# Fitting an antibody to a DNA polymerase beta domain

An isoleucine near the target's C-terminus lies where both chains of the starting antibody Fv meet it, on a strand that offers hydrophobic side chains and backbone hydrogen bonds. The target is a DNA polymerase beta domain protein region from Leptonema illini.

Target sequence: MGLELTAELANICAKWQISQLSVFGSFARGQARADSDIDLLVVFAPSAQIGLLDHVRMQRDFESYFGRPVDIITQSALDRMSNSARKEDIVKHLKIIYAA

Starting antibody: VH: QVQLVQSGAEMKKPGASVKVSCKASGYTSSLYFIHWVRQAPGQGLEWMGWIIISIGATNYAQKFQDWVTMTRDTSINTAYMELRLRSDDTAVYYCARNSPERSFFIPADWGQGTLVTVSS VL: DIQMTQSPSFLSASVGDRVTITCRASQGISKILAWYQQKPGKAPKLLIYAADKLERGVPSRFGGSGSGTEFTLTISSLQPEDFATYYCQQGITADPTFGPGTKVEIK

Structure prediction before any mutation:
């Protein structure tokens, strides 16, 4: 799986005003199967204004780029996550692929 | 503006423990990491671990896994690092906080440091 | 763990010189690299994050470059206040590591 930063991936991040993009889950652990979804954590720039329709469009852009389904969690969603064990697991296994 | 203020210098003997505090001033968010980094006299920077203030989750460098405990008190926005001391643990101990919109694992704002001297 | 190395360990330079410091990672870290400046008796100060982005308030004579495993910090015209030790640090995973440092002294 190509998780290195490319110009195309950087352009998607810039389009959506993303300041940091990370992978977690099976891909970050090197345990991804051929049918595994890509779990992404997105941090937006402070000035970004991202609505519900934007989330769907952003997900489609990443799915087109990676050629497989993605699950996107934002930093704000991670902050609000009540399951502390899951939050800890995500954070401990992050691999950061883009920083603006 | 964000300031991290650490507790004062400590003089200890081998076998004792030290507990260094780090209070953030200004604002806080739920996903700030407090990193602890030490520096022995004349030596480089050595990452010890981090704690997420909001949930108390920790991650320690392997070298310190059995020796360090990091905790926090969210009511006063203060992180703590407790270390069981050996004779070679004389160092300045820093706390530092990330800037989440830039990177989780790059400390940005640093405390002033706490000198811990271990002498027999 | 990702090992970080720096070269040179020490350099002597004059005010006005162009200074270049190299940092290498034992495996790819994309652009997730920071540079810190530390003066004696002071805490480290973040200069550069994401390999080439200047932290707020850092003079424009500082610049960073690199991706993958090799990175450089450049000071285009060394000033008296730039004599310090410089550290690189990778933050690509939850286990960050620092380089050993490069001491820059006045000639």
């Amino acid at each position: 799986m190509g998780l290195e930063l490319t110009a195309e991936l950087a352009n998607i991040c810039a389009k959506w005003q993303i300041s940091q993009l990370s992978v977690f889950g099976s891909f970050a652990r090197g345990q991804a199967r051929a049918d595994s979804d890509i779990d992404l954590l997105v941090v937006f720039a402070p000035s970004a204004q991202i609505g519900l329709l934007d989330h769907v469009r952003m997900q489609r852009d990443f799915e087109s780029y990676f050629g497989r389904p993605v699950d996107i969690i934002t930093q704000s969603a991670l902050d609000r996550m009540s399951n502390s064990a899951r939050k800890e697991d995500i954070v401990k296994h992050l691999k950061i692929i883009y920083a603006a | 503006q964000v300031q991290l203020v650490q507790s004062g210098a400590e003089m200890k003997k081998p076998g004792a423990s030290v507990k260094v505090s780090c209070k953030a001033s200004g604002y806080t968010s739920s996903l700030y990491f407090i990193h602890w980094v030490r520096q022995a006299p004349g030596q480089g920077l050595e990452w010890m671990g981090w704690i997420i203030i909001s949930i108390g989750a920790t991650n320690y460098a392997q070298k310190f896994q059995d020796w360090v405990t990091m905790t926090r008190d969210t009511s006063i926005n203060t992180a703590y690092m407790e270390l069981r001391l050996r004779s070679d643990d004389t160092a300045v101990y820093y706390c530092a906080r990330n800037s989440p919109e830039r990177s989780f694992f790059i400390p940005a704002d640093w405390g002033q440091g706490t000198l811990v001297t271990v002498s027999s | 763990d990702i090992q970080m190395t720096q070269s040179p360990s020490f350099l002597s330079a004059s005010v006005g010189d162009r200074v270049t410091i190299t940092c290498r990672a034992s495996q790819g870290i994309s652009k997730i690299l920071a540079w810190y400046q530390q003066k004696p008796g002071k805490a480290p100060k973040l200069l550069i994050y994401a390999a080439d982005k200047l932290e707020r308030g850092v003079p424009s004579r500082f610049g960073g470059s690199g991706s993958g495993t090799e990175f450089t910090l450049t000071i285009s015209s060394l000033q008296p206040e730039d004599f310090a030790t410089y550290y690189c640090q990778q933050g690509i995973t939850a286990d960050p590591t620092f380089g050993p440092g490069t001491k820059v002294e006045i000639k």

All structures and binding outcomes here are computed predictions, not measurements. Antibody residues carry a VH or VL prefix and are numbered sequentially along each chain; unprefixed residues are the target's. Each step mutates the baseline, the best design so far.

## Step 1: VL I32F

Problem: VL I32, in CDR-L1, packs against I96 and A99. What does phenylalanine do here?

Solution: Computed binding drops sharply, and the model cannot place the antibody reliably. The ring may be too bulky for the space against this strand. The baseline stands.

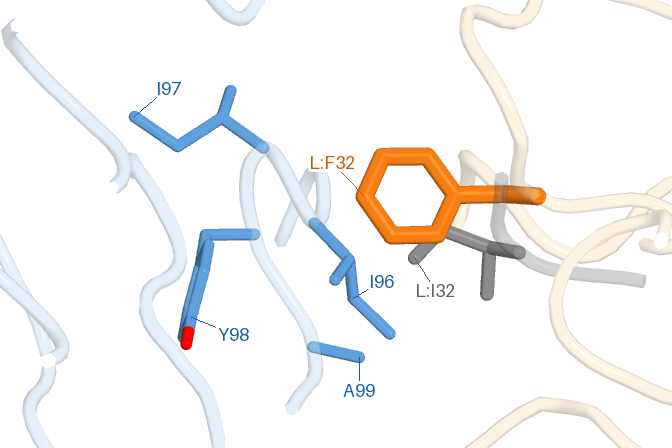
VL I32F beside I96, I97, Y98 and A99, with the old side chain gray, the new one orange and target residues blue. Throughout, dashed lines are the polar contacts of just the one model drawn; the description keeps to bonds found in a majority of the models.

## Step 2: VH L31N

Problem: VH L31, in CDR-H1, rests on the helical residues L78 and D79. How does asparagine fare?

Solution: The variant ranks far lower and has no dependable pose. A polar amide probably cannot replace leucine's hydrophobic contact with L78. VH L31 stays.

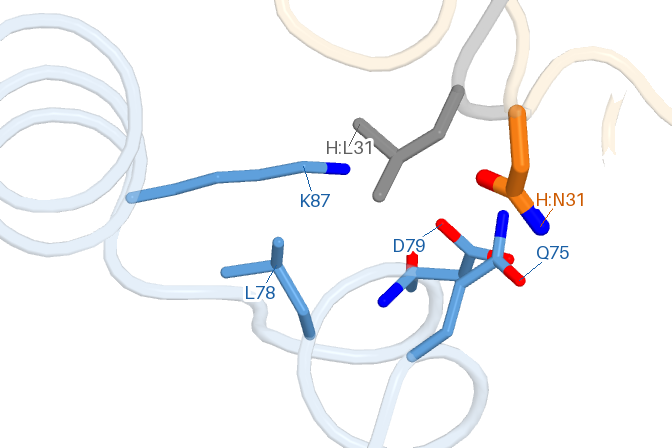
VH L31N with Q75, L78, D79 and K87.

## Step 3: VL I32L

Problem: Leucine is an isomer of VL I32, which touches I96 and A99. What follows from exchanging them?

Solution: The antibody is much less likely to bind, by the model, and its placement is uncertain. With phenylalanine also rejected, isoleucine's beta-branched shape seems to matter beyond hydrophobicity. It stays.

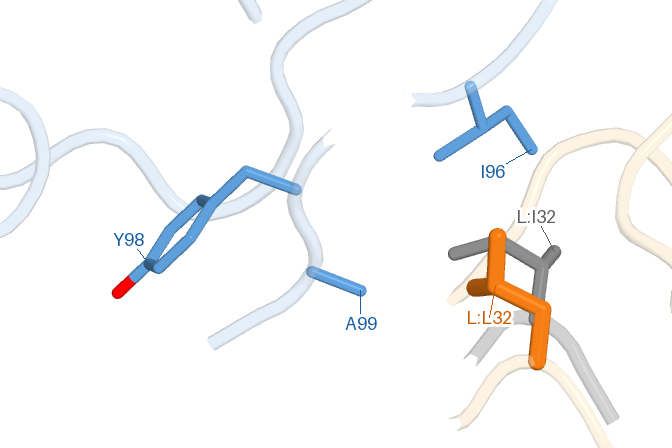
VL I32L with I96, Y98 and A99.

## Step 4: VH F33D and VH S103A

Problem: VH F33 packs against V91, while VH S103, in CDR-H3, grazes Q20 and I96. What happens with aspartate and alanine, respectively?

Solution: The modelled interface deteriorates badly, leaving no reliable pose. Placing a charge against V91 is the likelier cause, though neither mutation is tested alone. Both are dropped.

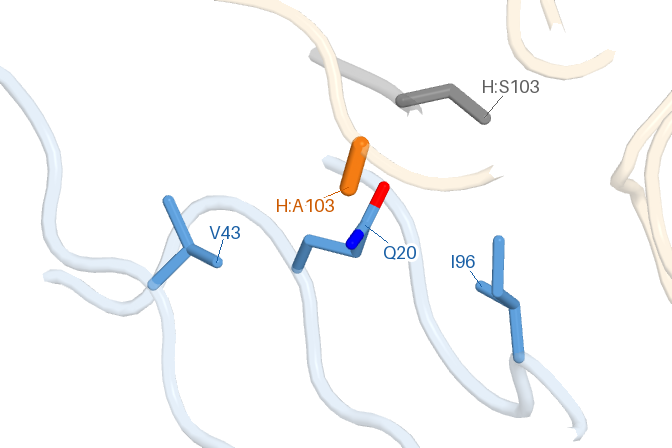
VH S103A, laid onto the baseline's pose, with Q20, V43 and I96.

## Step 5: VH L31R and VH F104L

Problem: VH L31 touches L78 and D79. VH F104 packs against L41 and L94, and its backbone hydrogen-bonds to Q20. How do arginine and leucine compare?

Solution: Computed binding falls steeply, with no trustworthy placement. Losing VH L31 could suffice, as in step 2, but the two effects cannot be separated. The baseline holds.

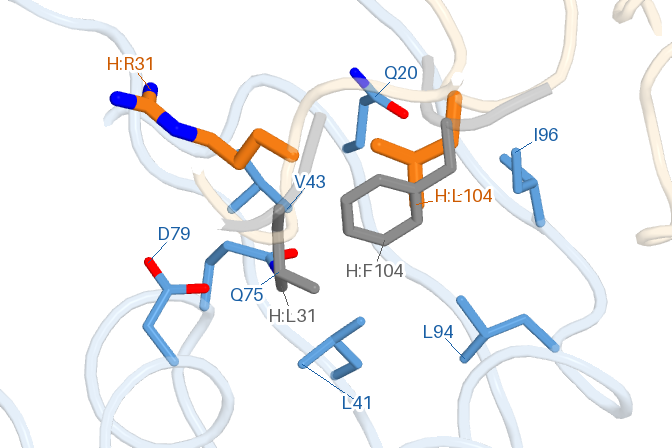
VH F104L and VH L31R with Q20, L41, V43, Q75, D79, L94 and I96.

## Step 6: VH N59Q and VH F105D

Problem: VH N59 brushes K92, and VH F105 lies against V91, L94 and I96. What do glutamine and aspartate bring?

Solution: This pair ranks far lower, without a settled pose, and is discarded. Burying a carboxylate among hydrophobic side chains is plausibly costly, although VH N59Q may contribute.

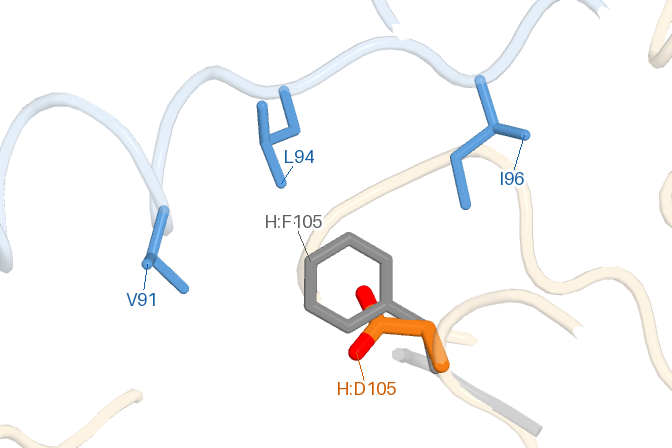
VH F105D, laid onto the baseline's pose, with V91, L94 and I96.

## Step 7: VH P100H and VH F104Q

Problem: VH P100 lightly touches V43 and Q75, while VH F104 contacts Q20, L41 and L94. What is the effect of histidine and glutamine?

Solution: Computed binding goes down. VH Q104 hydrogen-bonds to Q20 but loses the packing, VH H100 only grazes V43, and contacts with S19, D79 and A99 disappear. The loops may have shifted; either mutation could be responsible, and neither is kept.

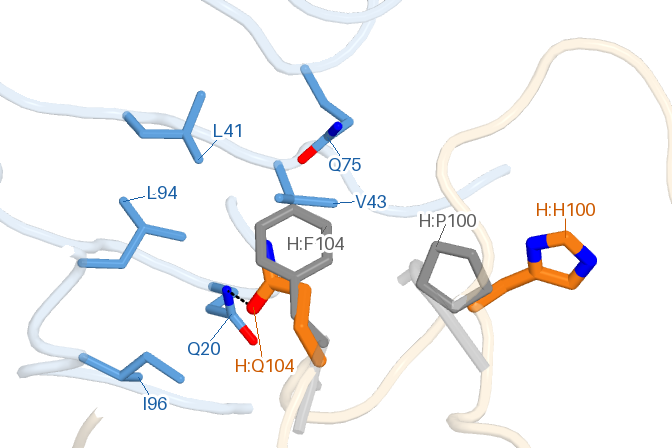
VH F104Q and VH P100H with Q20, L41, V43, Q75, L94 and I96.

## Step 8: VH R102K

Problem: VH R102 skims S19 and Q20. How does lysine, also positive, compare?

Solution: The ranking is about level, so the baseline stays. Lysine only skims Q20, suggesting a peripheral position. Elsewhere, CDR-H1 gains hydrogen bonds to D79 while some packing on D79 and V91 is lost.

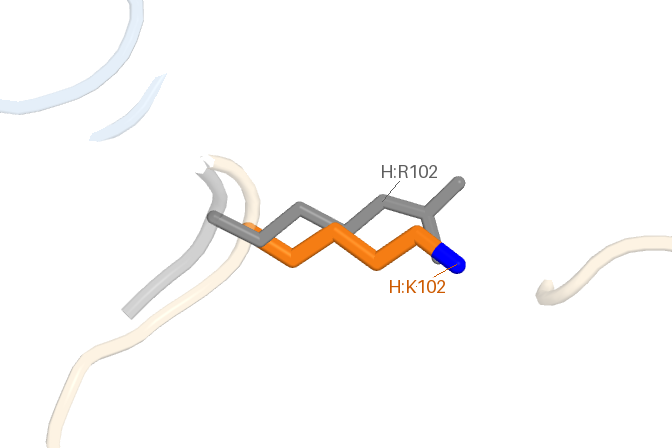
VH R102K, with no target residue near enough to draw.

## Step 9: VL S30N

Problem: VL S30, in CDR-L1, hydrogen-bonds to the backbone of I97. What changes with asparagine?

Solution: Computed binding goes up greatly. VL N30 hydrogen-bonds to the backbones of L5 and I96 and packs against L5, while VH F104 adds contact with V43. The longer side chain probably helps by reaching the target's N-terminal loop. This becomes the baseline.

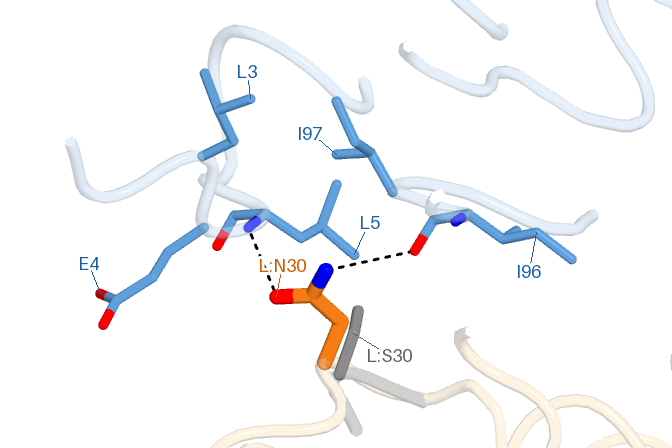
VL S30N with L3, E4, L5, I96 and I97.

## Step 10: VH I52M

Problem: VH I52, in CDR-H2, sits against V91. How does methionine fare?

Solution: The modelled interface improves. VH M52 touches both K87 and V91, and VH I55 gains S84 and E88. A longer, flexible side chain may let the loop settle along this helix. The mutation joins the baseline.

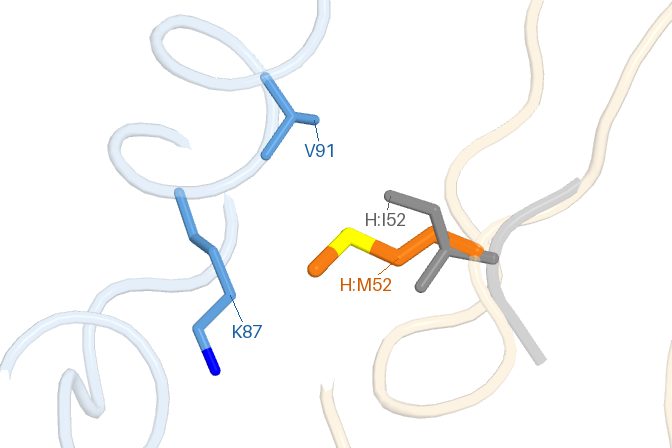
VH I52M with K87 and V91.

## Step 11: VH N59G and VH S103Y

Problem: VH N59 and VH S103 make only glancing contact, with K92 and Q20 respectively. What do glycine and tyrosine do?

Solution: The design ranks far lower and is set aside. VH Y103 packs against I96 and A99 and bonds to Q20 through its backbone, but VH G59 has no steady contact. VL N30 loses its bond to I96, and VL A50 leaves A99. Tyrosine may crowd VL, or glycine may loosen CDR-H2.

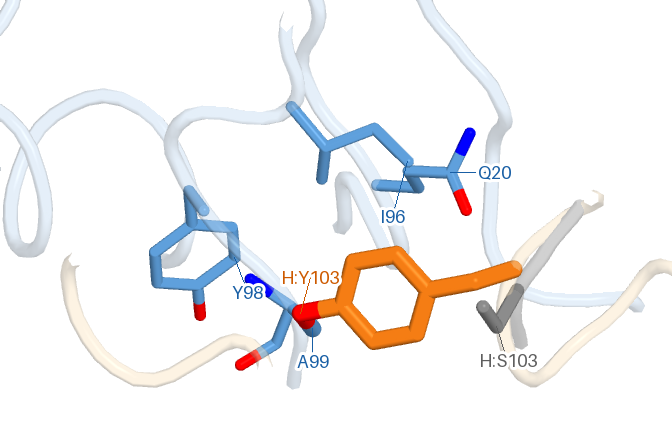
VH S103Y with Q20, I96, Y98 and A99.

## Step 12: VH I55W and VH S103P

Problem: VH I55, in CDR-H2, packs against S84, K87 and E88; VH S103 grazes Q20. What comes of tryptophan and proline?

Solution: Binding becomes more likely, by the model, and both mutations enter the baseline. VH W55 spans L78, K87, E88 and V91, while VH M52 loses its packing. VH P103 only brushes Q20, I96 and A99. The broad ring may fill the space between helices and proline may stiffen CDR-H3, but their shares are unresolved.

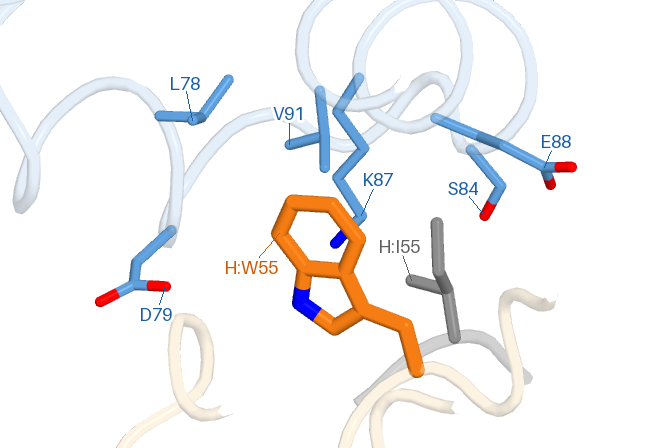
VH I55W with L78, D79, S84, K87, E88 and V91.

## Step 13: VL N30I

Problem: VL N30 now hydrogen-bonds to the backbones of L3 and L5 and packs against E4. How does isoleucine compare?

Solution: Computed binding hardly moves. VL I30 packs against L5 and I97, apparently making up for the lost hydrogen bonds. Reach may matter more than polarity here. The baseline keeps asparagine.

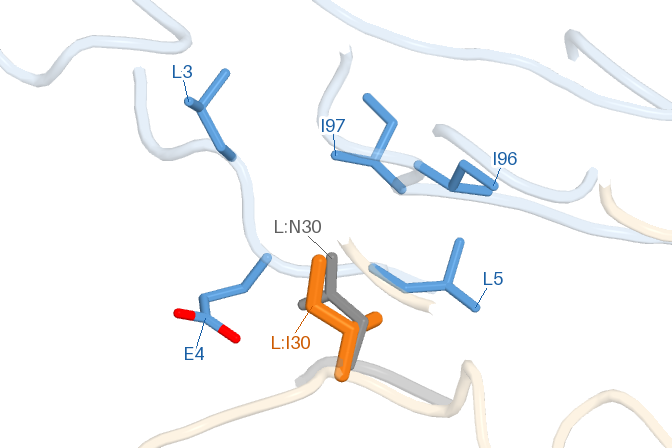
VL N30I with L3, E4, L5, I96 and I97.

## Step 14: VH F104S

Problem: VH F104 packs against Q20, L41, V43 and L94, with a backbone bond to Q20. What happens with serine?

Solution: The two rank about equally, and phenylalanine stays. VH S104 keeps the backbone bond and adds a side-chain bond to Q20. VH S30 gains contact with L78 and D79, while VH W55 loses L78 and V91. These exchanges may offset the missing ring, which appears dispensable in this baseline.

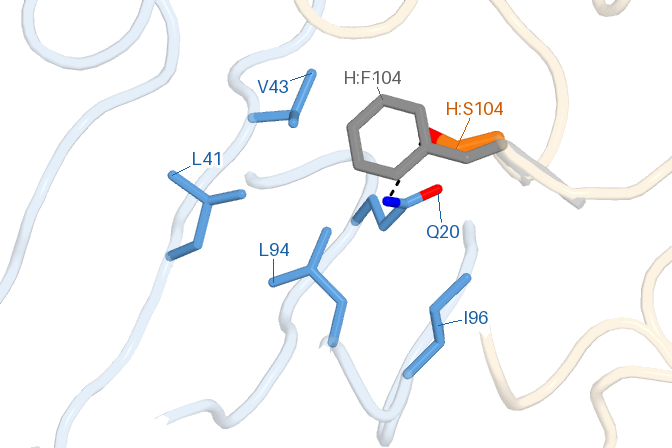
VH F104S with Q20, L41, V43, L94 and I96.

## Step 15: VH R102G

Problem: VH R102 lightly touches Q20. What does removing its side chain do?

Solution: The modelled interface is neither clearly better nor worse, so the baseline holds. VH G102 bonds to Q20 through its backbone. Together with the lysine result, this suggests that the side chain contributes little.

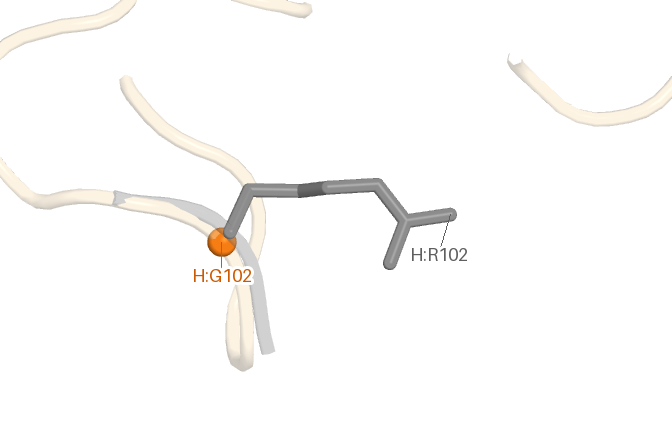
VH R102G, with no target residue close enough to show.

## Step 16: VH W55N

Problem: VH W55 covers L78, K87, E88 and V91. How does asparagine fare?

Solution: Computed binding goes down, and tryptophan stays. VH N55 merely brushes S84 and K87, though VH N59 gains packing on K92. The small amide probably cannot cover the same nonpolar surface.

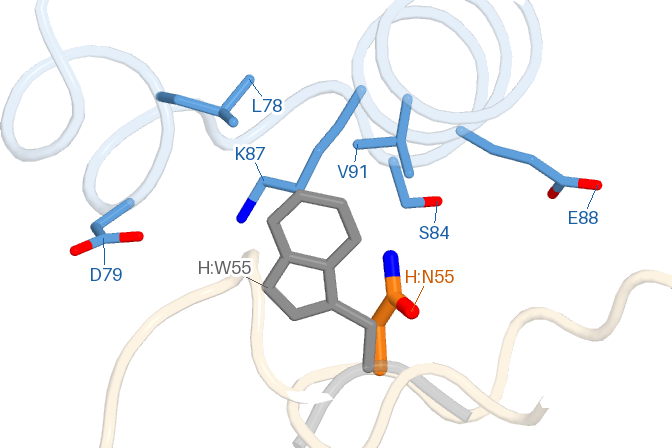
VH W55N with L78, D79, S84, K87, E88 and V91.

## What this target wants

The best design comes from step 12 and carries VL S30N, VH I52M, VH I55W and VH S103P. It ranks far above the start, with a confidently predicted interface.

Final antibody: VH: QVQLVQSGAEMKKPGASVKVSCKASGYTSSLYFIHWVRQAPGQGLEWMGWIMISWGATNYAQKFQDWVTMTRDTSINTAYMELRLRSDDTAVYYCARNSPERPFFIPADWGQGTLVTVSS VL: DIQMTQSPSFLSASVGDRVTITCRASQGINKILAWYQQKPGKAPKLLIYAADKLERGVPSRFGGSGSGTEFTLTISSLQPEDFATYYCQQGITADPTFGPGTKVEIK

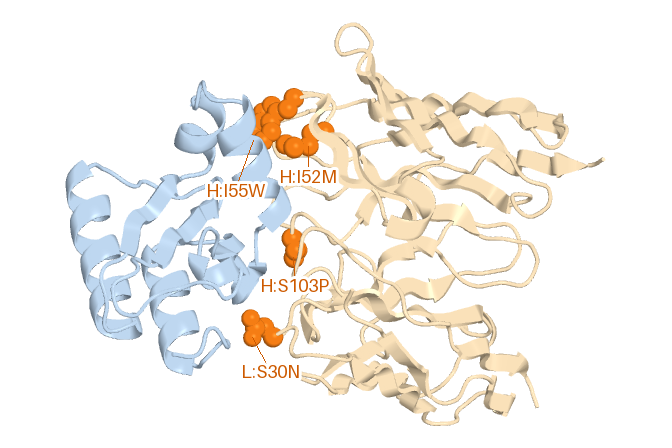
The final complex, with the target pale blue, the antibody pale orange and side chains that differ from the start as orange spheres.

On the helices, the predictions favor hydrophobic cover: leucine at VH 31 against L78, and tryptophan at VH 55 across L78, K87, E88 and V91. VH F33 and VH W50 also pack against V91, and VH F105 covers L94 and I96. Methionine at VH 52 improves the ranking when introduced, although its packing does not persist.

Along the C-terminal strand, they favor isoleucine at VL 32 against I96, while VL I92 keeps its backbone bond to that residue. VL 30 does best with a side chain reaching the N-terminal loop, whether asparagine or isoleucine. VH 102 is permissive, and VH 104 accepts phenylalanine or serine in the final design.

The predictions argue against asparagine at VH 31 or VH 55, and leucine or phenylalanine at VL 32. Aspartate at VH 33 or VH 105 and tyrosine at VH 103 also look unfavorable, though that evidence comes only from paired mutations.